# Nanobody substitutions against an FtsK gamma domain

The surface this nanobody covers is mostly helical, a patch of hydrophobic side chains mixed with polar and charged ones. It belongs to an FtsK gamma domain-containing protein from the Telluria group. All structures and outcomes here come from computer models, without experimental testing.

Target sequence: MNSDEAGIPSDAVGQNTFSDALLAQAMSFVRLLEHAEGGLISSPETVLQIRFGFSLARSLALAKRLERLGCWSIYIDKDGLRQAQVLCP

Starting nanobody: QVQLQESGGGLVQAGGSLRLSCAASGNESIRGLMGWYRQAPGKEREFVAAIVRSGITDYADSVKGRFTISRDNAKNTVYLQMNSLKPEDTAVYYCASGLFKYWGQGTQVTVSS

Structure prediction before any mutation:
């Protein structure tokens, strides 16, 4: 993925800053994922990375922001992989 | 194991239309999210549109109102109707399935000014 290319500072990407519009898009995408895969999404950071074209770090930050907003709950499974249980209506 | 076959790409004048198809084979990805991505020369691959089996859709802002994703579940095929094409839409278009686990080989779309 090209979101972490040399010459693009991570702070210019706003790793922990997400606009209201982006958060609305992400929440809509989580609802679409629930319809597609049921309520459990494997590797939520990777799925967000592919959807939005973010670095892995920014995608993890978005996943955690969605958790703080109550959209899903993230846990580590027995294989050490992140799983997201969708909660948002 | 899923195989994805894109078709329908080509050369078109600005303002024209094309319809892309993606035929899927295999049992897992057909039930899930399917979508389209594109990659222009020298640029990162970017999201275009996605659709779930029930017909709920998601579009990139750059294509809303011009592109329409649809699916025929009986044929395991996803379509991208591209209208009002612009030179900026020139790219290789890829079909994806299985939460982006499986990707097709891509089909070239070239929009001349």

Numbering runs sequentially along each chain, without an antibody numbering scheme. Every substitution is in the binder, and each mutant is built from and compared with the incumbent, the best design so far.

## G32N, I56V and D58L

Binder G32 in CDR1 grazes target A36 and E37. In CDR2, I56 rests against target H35 and D58 forms a salt bridge with target R51. What do these substitutions do together?

Prediction: Binding is essentially unchanged, and the incumbent stays. N32 hydrogen-bonds to the target A36 backbone, V56 still meets H35, and L58 lies against target S28, F29 and L32. These gains may offset losing the salt bridge and the hydrogen bond from binder D61 to target Q25.

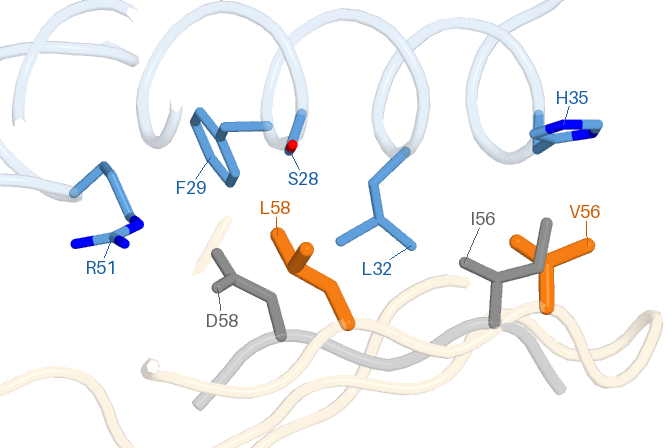
D58L and I56V near target S28, F29, L32, H35 and R51, with old side chains gray, new ones orange and target residues blue. Only one of the repeated predictions is pictured each time, with dashes for its possible hydrogen bonds; only those that persist from model to model count as bonds in the text.

## L33D

Binder L33, in CDR1, sits against target F29 and L32. How does aspartate fare there?

Prediction: Binding is much weaker, with no reliable pose. Burying a charge against hydrophobic side chains is probably costly.

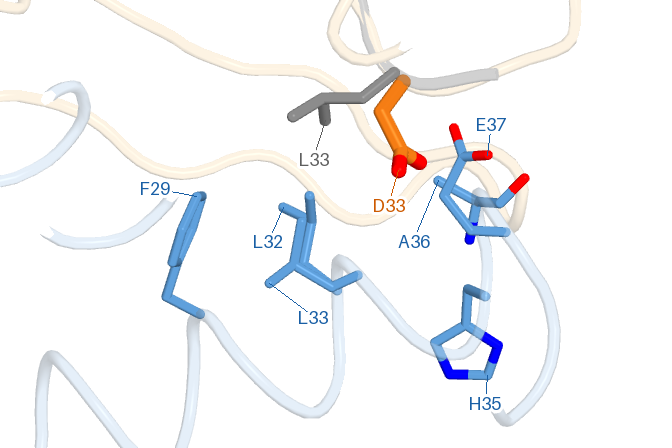
L33D laid onto the incumbent's pose, near target F29, L32 and L33.

## G32Y, L33Y and T57S

Binder G32 skims target A36 and E37, binder L33 contacts F29 and L32, and T57 in CDR2 brushes L32. What follows from two tyrosines and a serine?

Prediction: The effect is negative. Y33 reaches target L33 as well, while Y32 and S57 make only glancing contact. The rings may fit poorly, but no substitution can be singled out.

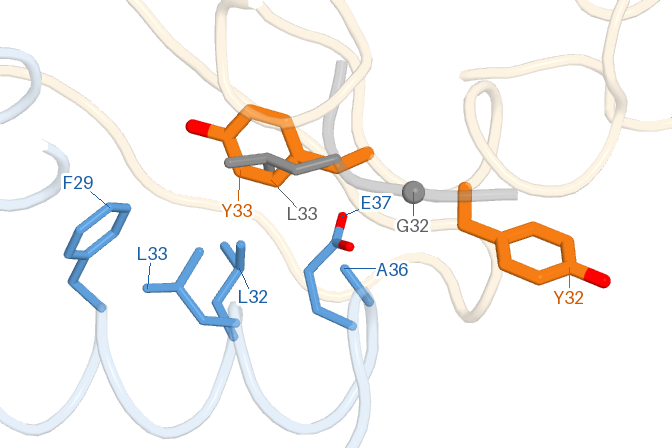
L33Y and G32Y near target F29, L32, L33, A36 and E37.

## G32Y, Y59D and L99Y

Binder G32 lies at the edge of target A36 and E37, Y59 in CDR2 grazes R51, and L99 in CDR3 contacts E37 and V47. How does this mutant compare?

Prediction: These substitutions greatly impair binding, leaving no dependable pose. Crowding by the new rings or the added charge could be responsible.

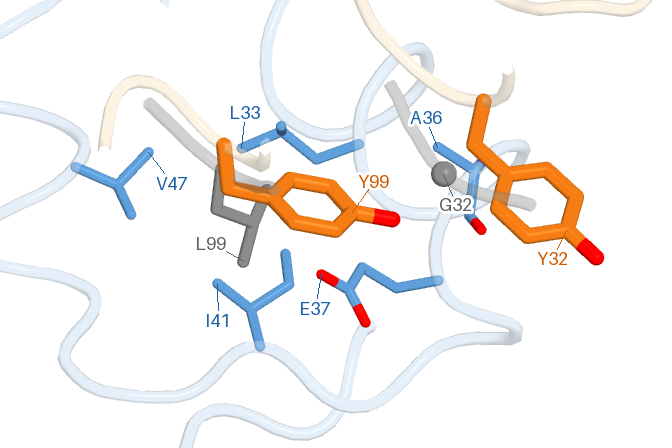
L99Y and G32Y near target A36, E37 and V47.

## D58N, L99A and F100W

Binder D58 pairs with target R51, while in CDR3, L99 meets E37 and V47 and F100 meets F29 and I50. What happens when all three change?

Prediction: The effect is strongly negative, and no trustworthy pose emerges. Removing a charge and shortening the leucine may sacrifice too much at once; tryptophan's own effect is unresolved.

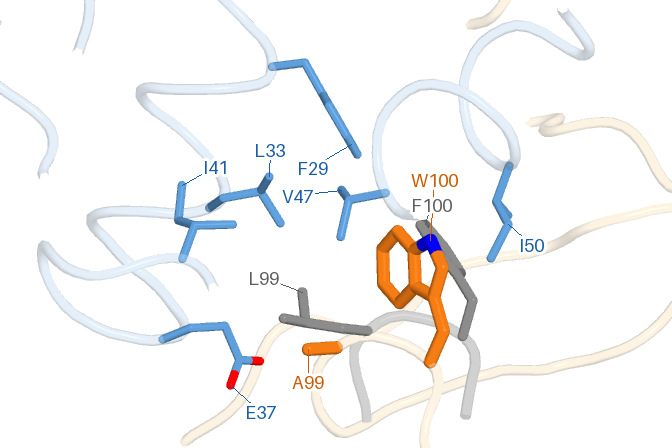
F100W and L99A near target F29, E37, V47 and I50.

## G32H

Binder G32 makes only marginal contact with target A36 and E37. What does histidine alone do?

Prediction: Binding is weaker. H32 merely brushes A36, and binder L99 loses target V47. The ring may disturb the loop while adding little contact.

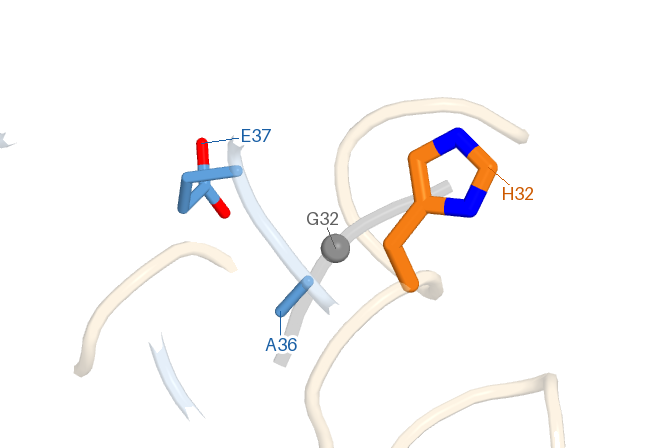
G32H beside target A36 and E37.

## L33M

Binder L33 leans on target F29 and L32. How does flexible methionine compare?

Prediction: The effect is neutral, so the incumbent stands. M33 keeps both partners and adds target L33, while binder Y37 loses its hydrogen bond to the target I50 backbone. Another hydrophobic chain of similar size seems acceptable.

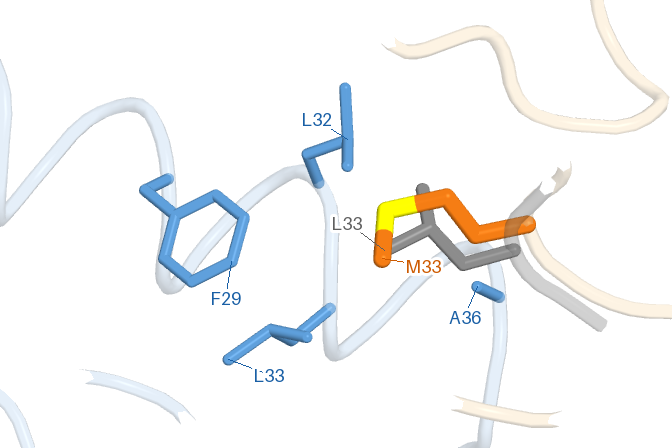
L33M near target F29, L32 and L33.

## G32N, V52T, S54G and I56L

Binder G32 grazes target A36 and E37. In CDR2, V52 contacts L32 and A36, I56 contacts H35, and S54 has no regular partner. What is their combined effect?

Prediction: Binding is stronger, and this mutant becomes the incumbent. Binder N32 and L33 settle against target A36, T52 keeps valine's contacts, and L56 adds target L32. A snugger fit along the helix may explain the gain, which belongs to the set as a whole.

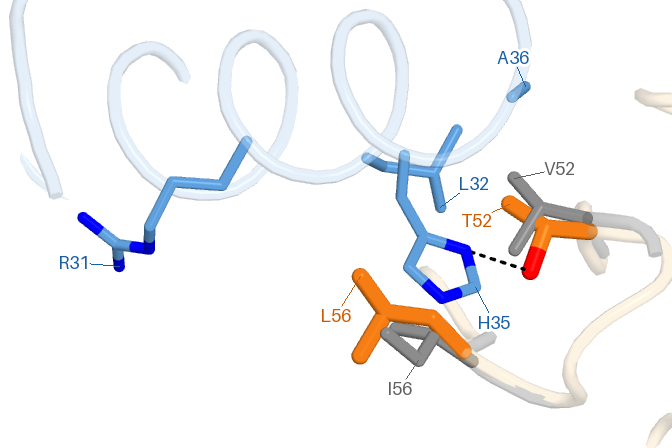
V52T and I56L near target R31, L32, H35 and A36.

## G55T, D58A and Y59F

Binder G55 in CDR2 has no lasting target contact, D58 bridges to target R51, and Y59 skims that arginine. Where do these substitutions lead?

Prediction: Binding is far weaker, without a credible pose. Alanine offers neither aspartate's charge nor leucine's bulk, although replacing glycine could also strain the loop.

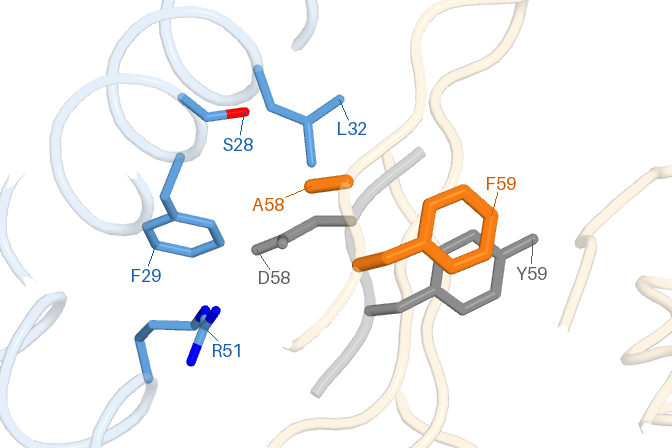
D58A and Y59F near target S28, F29, L32 and R51.

## N32F, L33Y, G54N and G55L

Binder N32 contacts target A36, binder L33 contacts L32 and A36, and neither glycine holds the target. How do larger side chains fare?

Prediction: Together they impair binding. F32 keeps A36, Y33 adds target F29 and L33, N54 grazes H35, and L55 finds no partner. The contacts do not explain the decline; loop strain is one possibility.

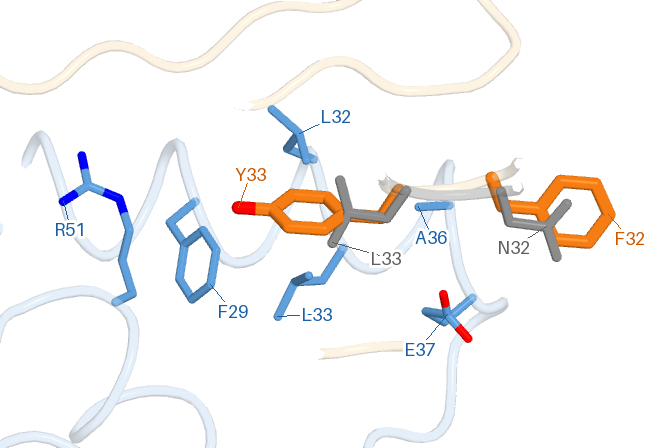
L33Y and N32F near target F29, L32, L33 and A36.

## R31L, D58E and F100W

Binder R31 in CDR1 has no consistent partner, D58 pairs with target R51, and F100 lies against F29 and I50. What does this combination do?

Prediction: The effect is positive, making this the incumbent. E58 keeps the salt bridge and reaches target F29, W100 retains both partners, and framework W103 gains target I50. Binder L31 makes no steady contact. The longer acid and broader ring may cover the patch better, though neither is tested alone.

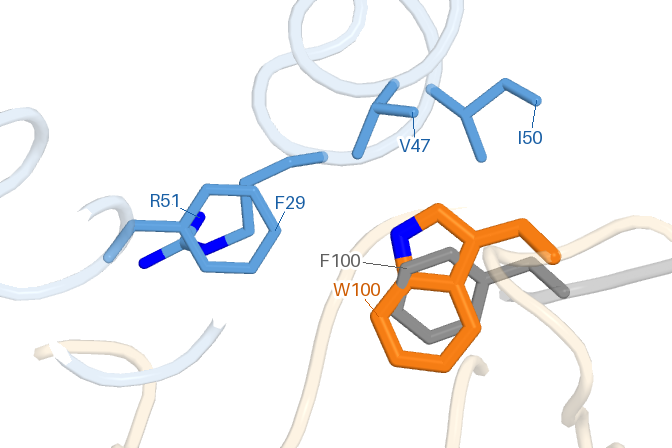
F100W near target F29, V47, I50 and R51.

## N32V

In the incumbent, binder N32 touches target A36 and hydrogen-bonds to its backbone. What does valine do here?

Prediction: It severely impairs binding, and the pose becomes unreliable. Valine cannot form that side-chain bond, but neither can the original glycine. The loop may need a backbone shape that glycine and asparagine adopt more readily.

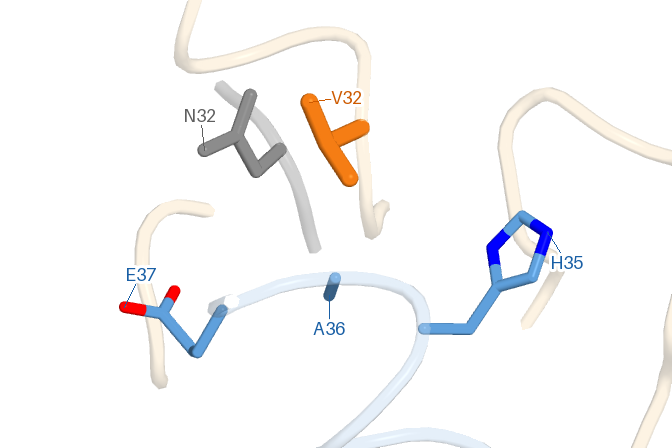
N32V near target H35, A36 and E37.

## E58Y

Binder E58 touches target F29 and forms a salt bridge with R51. How does tyrosine compare?

Prediction: Binding is much weaker. Y58 contacts target S28, F29, L32 and R51 and hydrogen-bonds to R51 and the Q25 backbone, but the pose shifts. Since uncharged leucine is tolerated in an earlier combination, the ring's bulk may matter alongside the lost charge.

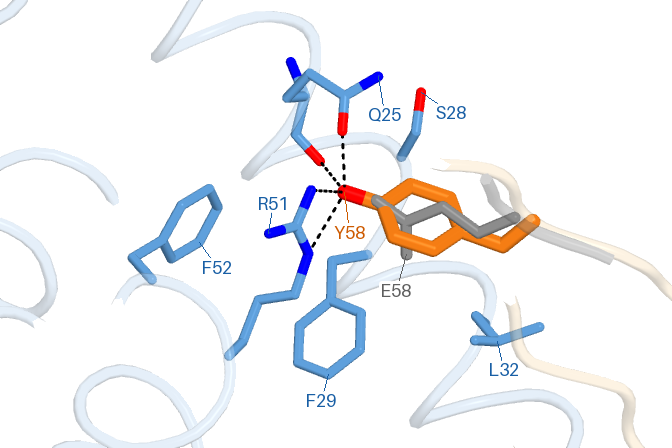
E58Y near target Q25, S28, F29, L32 and R51.

## E28S, L56V and W100F

Binder E28 in CDR1 has no stable partner, L56 meets target L32 and H35, and W100 meets F29 and I50. What comes of shrinking all three?

Prediction: The effect is negative. V56 and F100 keep those partners, but binder W103 loses target I50. That contact arrives and leaves with W100, suggesting, without isolating, a role for the larger ring.

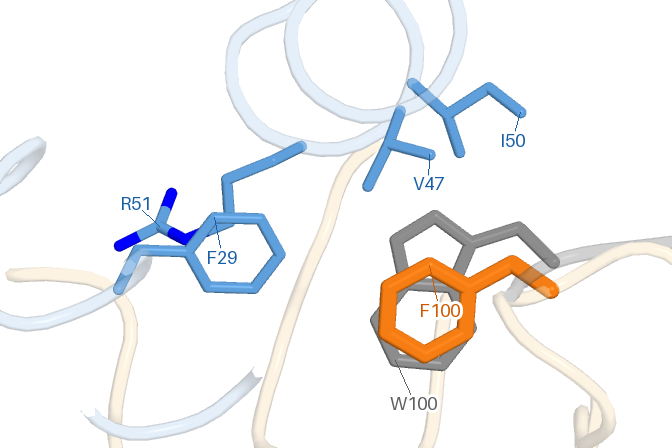
W100F near target F29, V47, I50 and R51.

## I30L

Binder I30, in CDR1, makes no sustained target contact. What does its isomer do?

Prediction: It improves binding, and the mutant becomes the incumbent. L30 also stays off the target, and binder N32 loses its hydrogen bond to the A36 backbone. The contacts do not explain the gain, which may reflect loop shape.

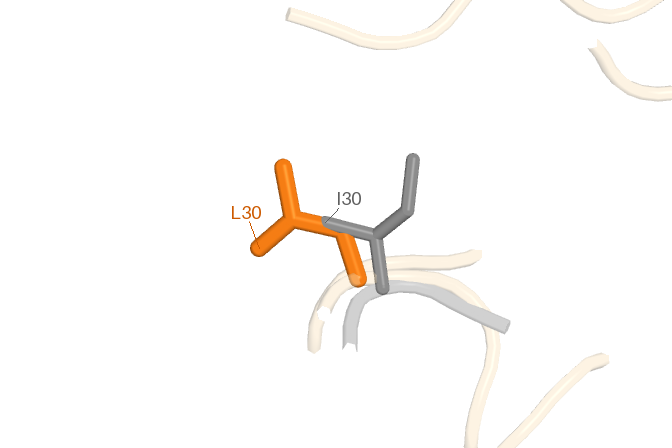
I30L, with no target residue close enough to draw.

## L33F, T52D, T57S and L99T

Binder L33 and T52 both contact target L32 and A36, and T52 also hydrogen-bonds to H35. Binder T57 brushes L32, and L99 meets E37 and V47. How does this set fare?

Prediction: The effect is strongly negative, with no convincing pose. A charge beside target L32, a bulky ring or the shortened CDR3 side chain could each contribute.

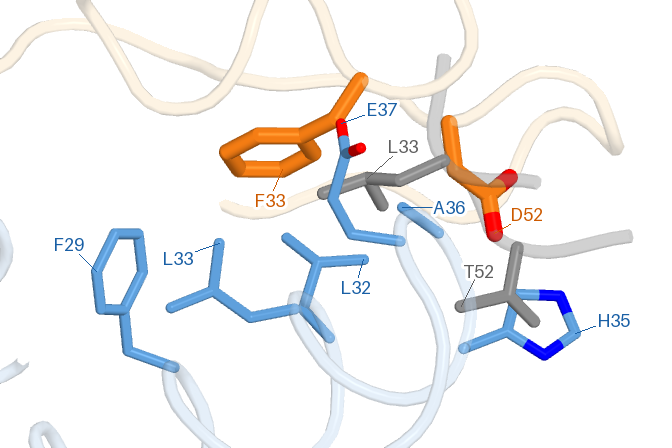
L33F and T52D near target F29, L32, H35 and A36.

## What the target wants

The best design carries I30L, R31L, G32N, V52T, S54G, I56L, D58E and F100W. Its predicted binding is much stronger than the starting nanobody's, with a confidently modelled interface.

Final nanobody: QVQLQESGGGLVQAGGSLRLSCAASGNESLLNLMGWYRQAPGKEREFVAAITRGGLTEYADSVKGRFTISRDNAKNTVYLQMNSLKPEDTAVYYCASGLWKYWGQGTQVTVSS

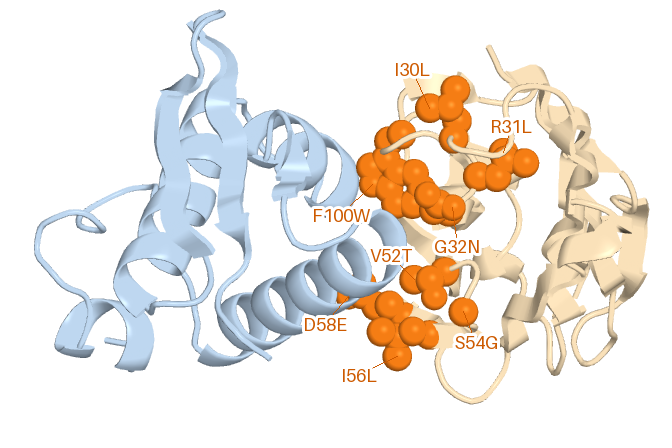
The final complex, with the target pale blue, the binder pale orange and substituted side chains as orange spheres.

The predictions favor hydrophobic cover of the target's helices: leucine or methionine at binder 33 against target L32, L56 against R31, L32 and H35, L99 against E37 and V47, and W100 over F29, V47 and I50. Framework Y37, F47 and W103 complete the cover around target I50 and R51.

Among polar residues, they favor binder N32 beside target A36, T52 hydrogen-bonded to H35 and E58 paired with R51, with framework D61 bonded to Q25. Many of these preferences rest on combined substitutions. Away from the interface, leucine is preferred to isoleucine at binder 30.

The clearest things to avoid in the binder are aspartate at 33, histidine or valine at 32, and tyrosine at 58. Other rings at 32 or 33 and replacements of L99 also fare poorly in the models, though they appear only alongside other changes.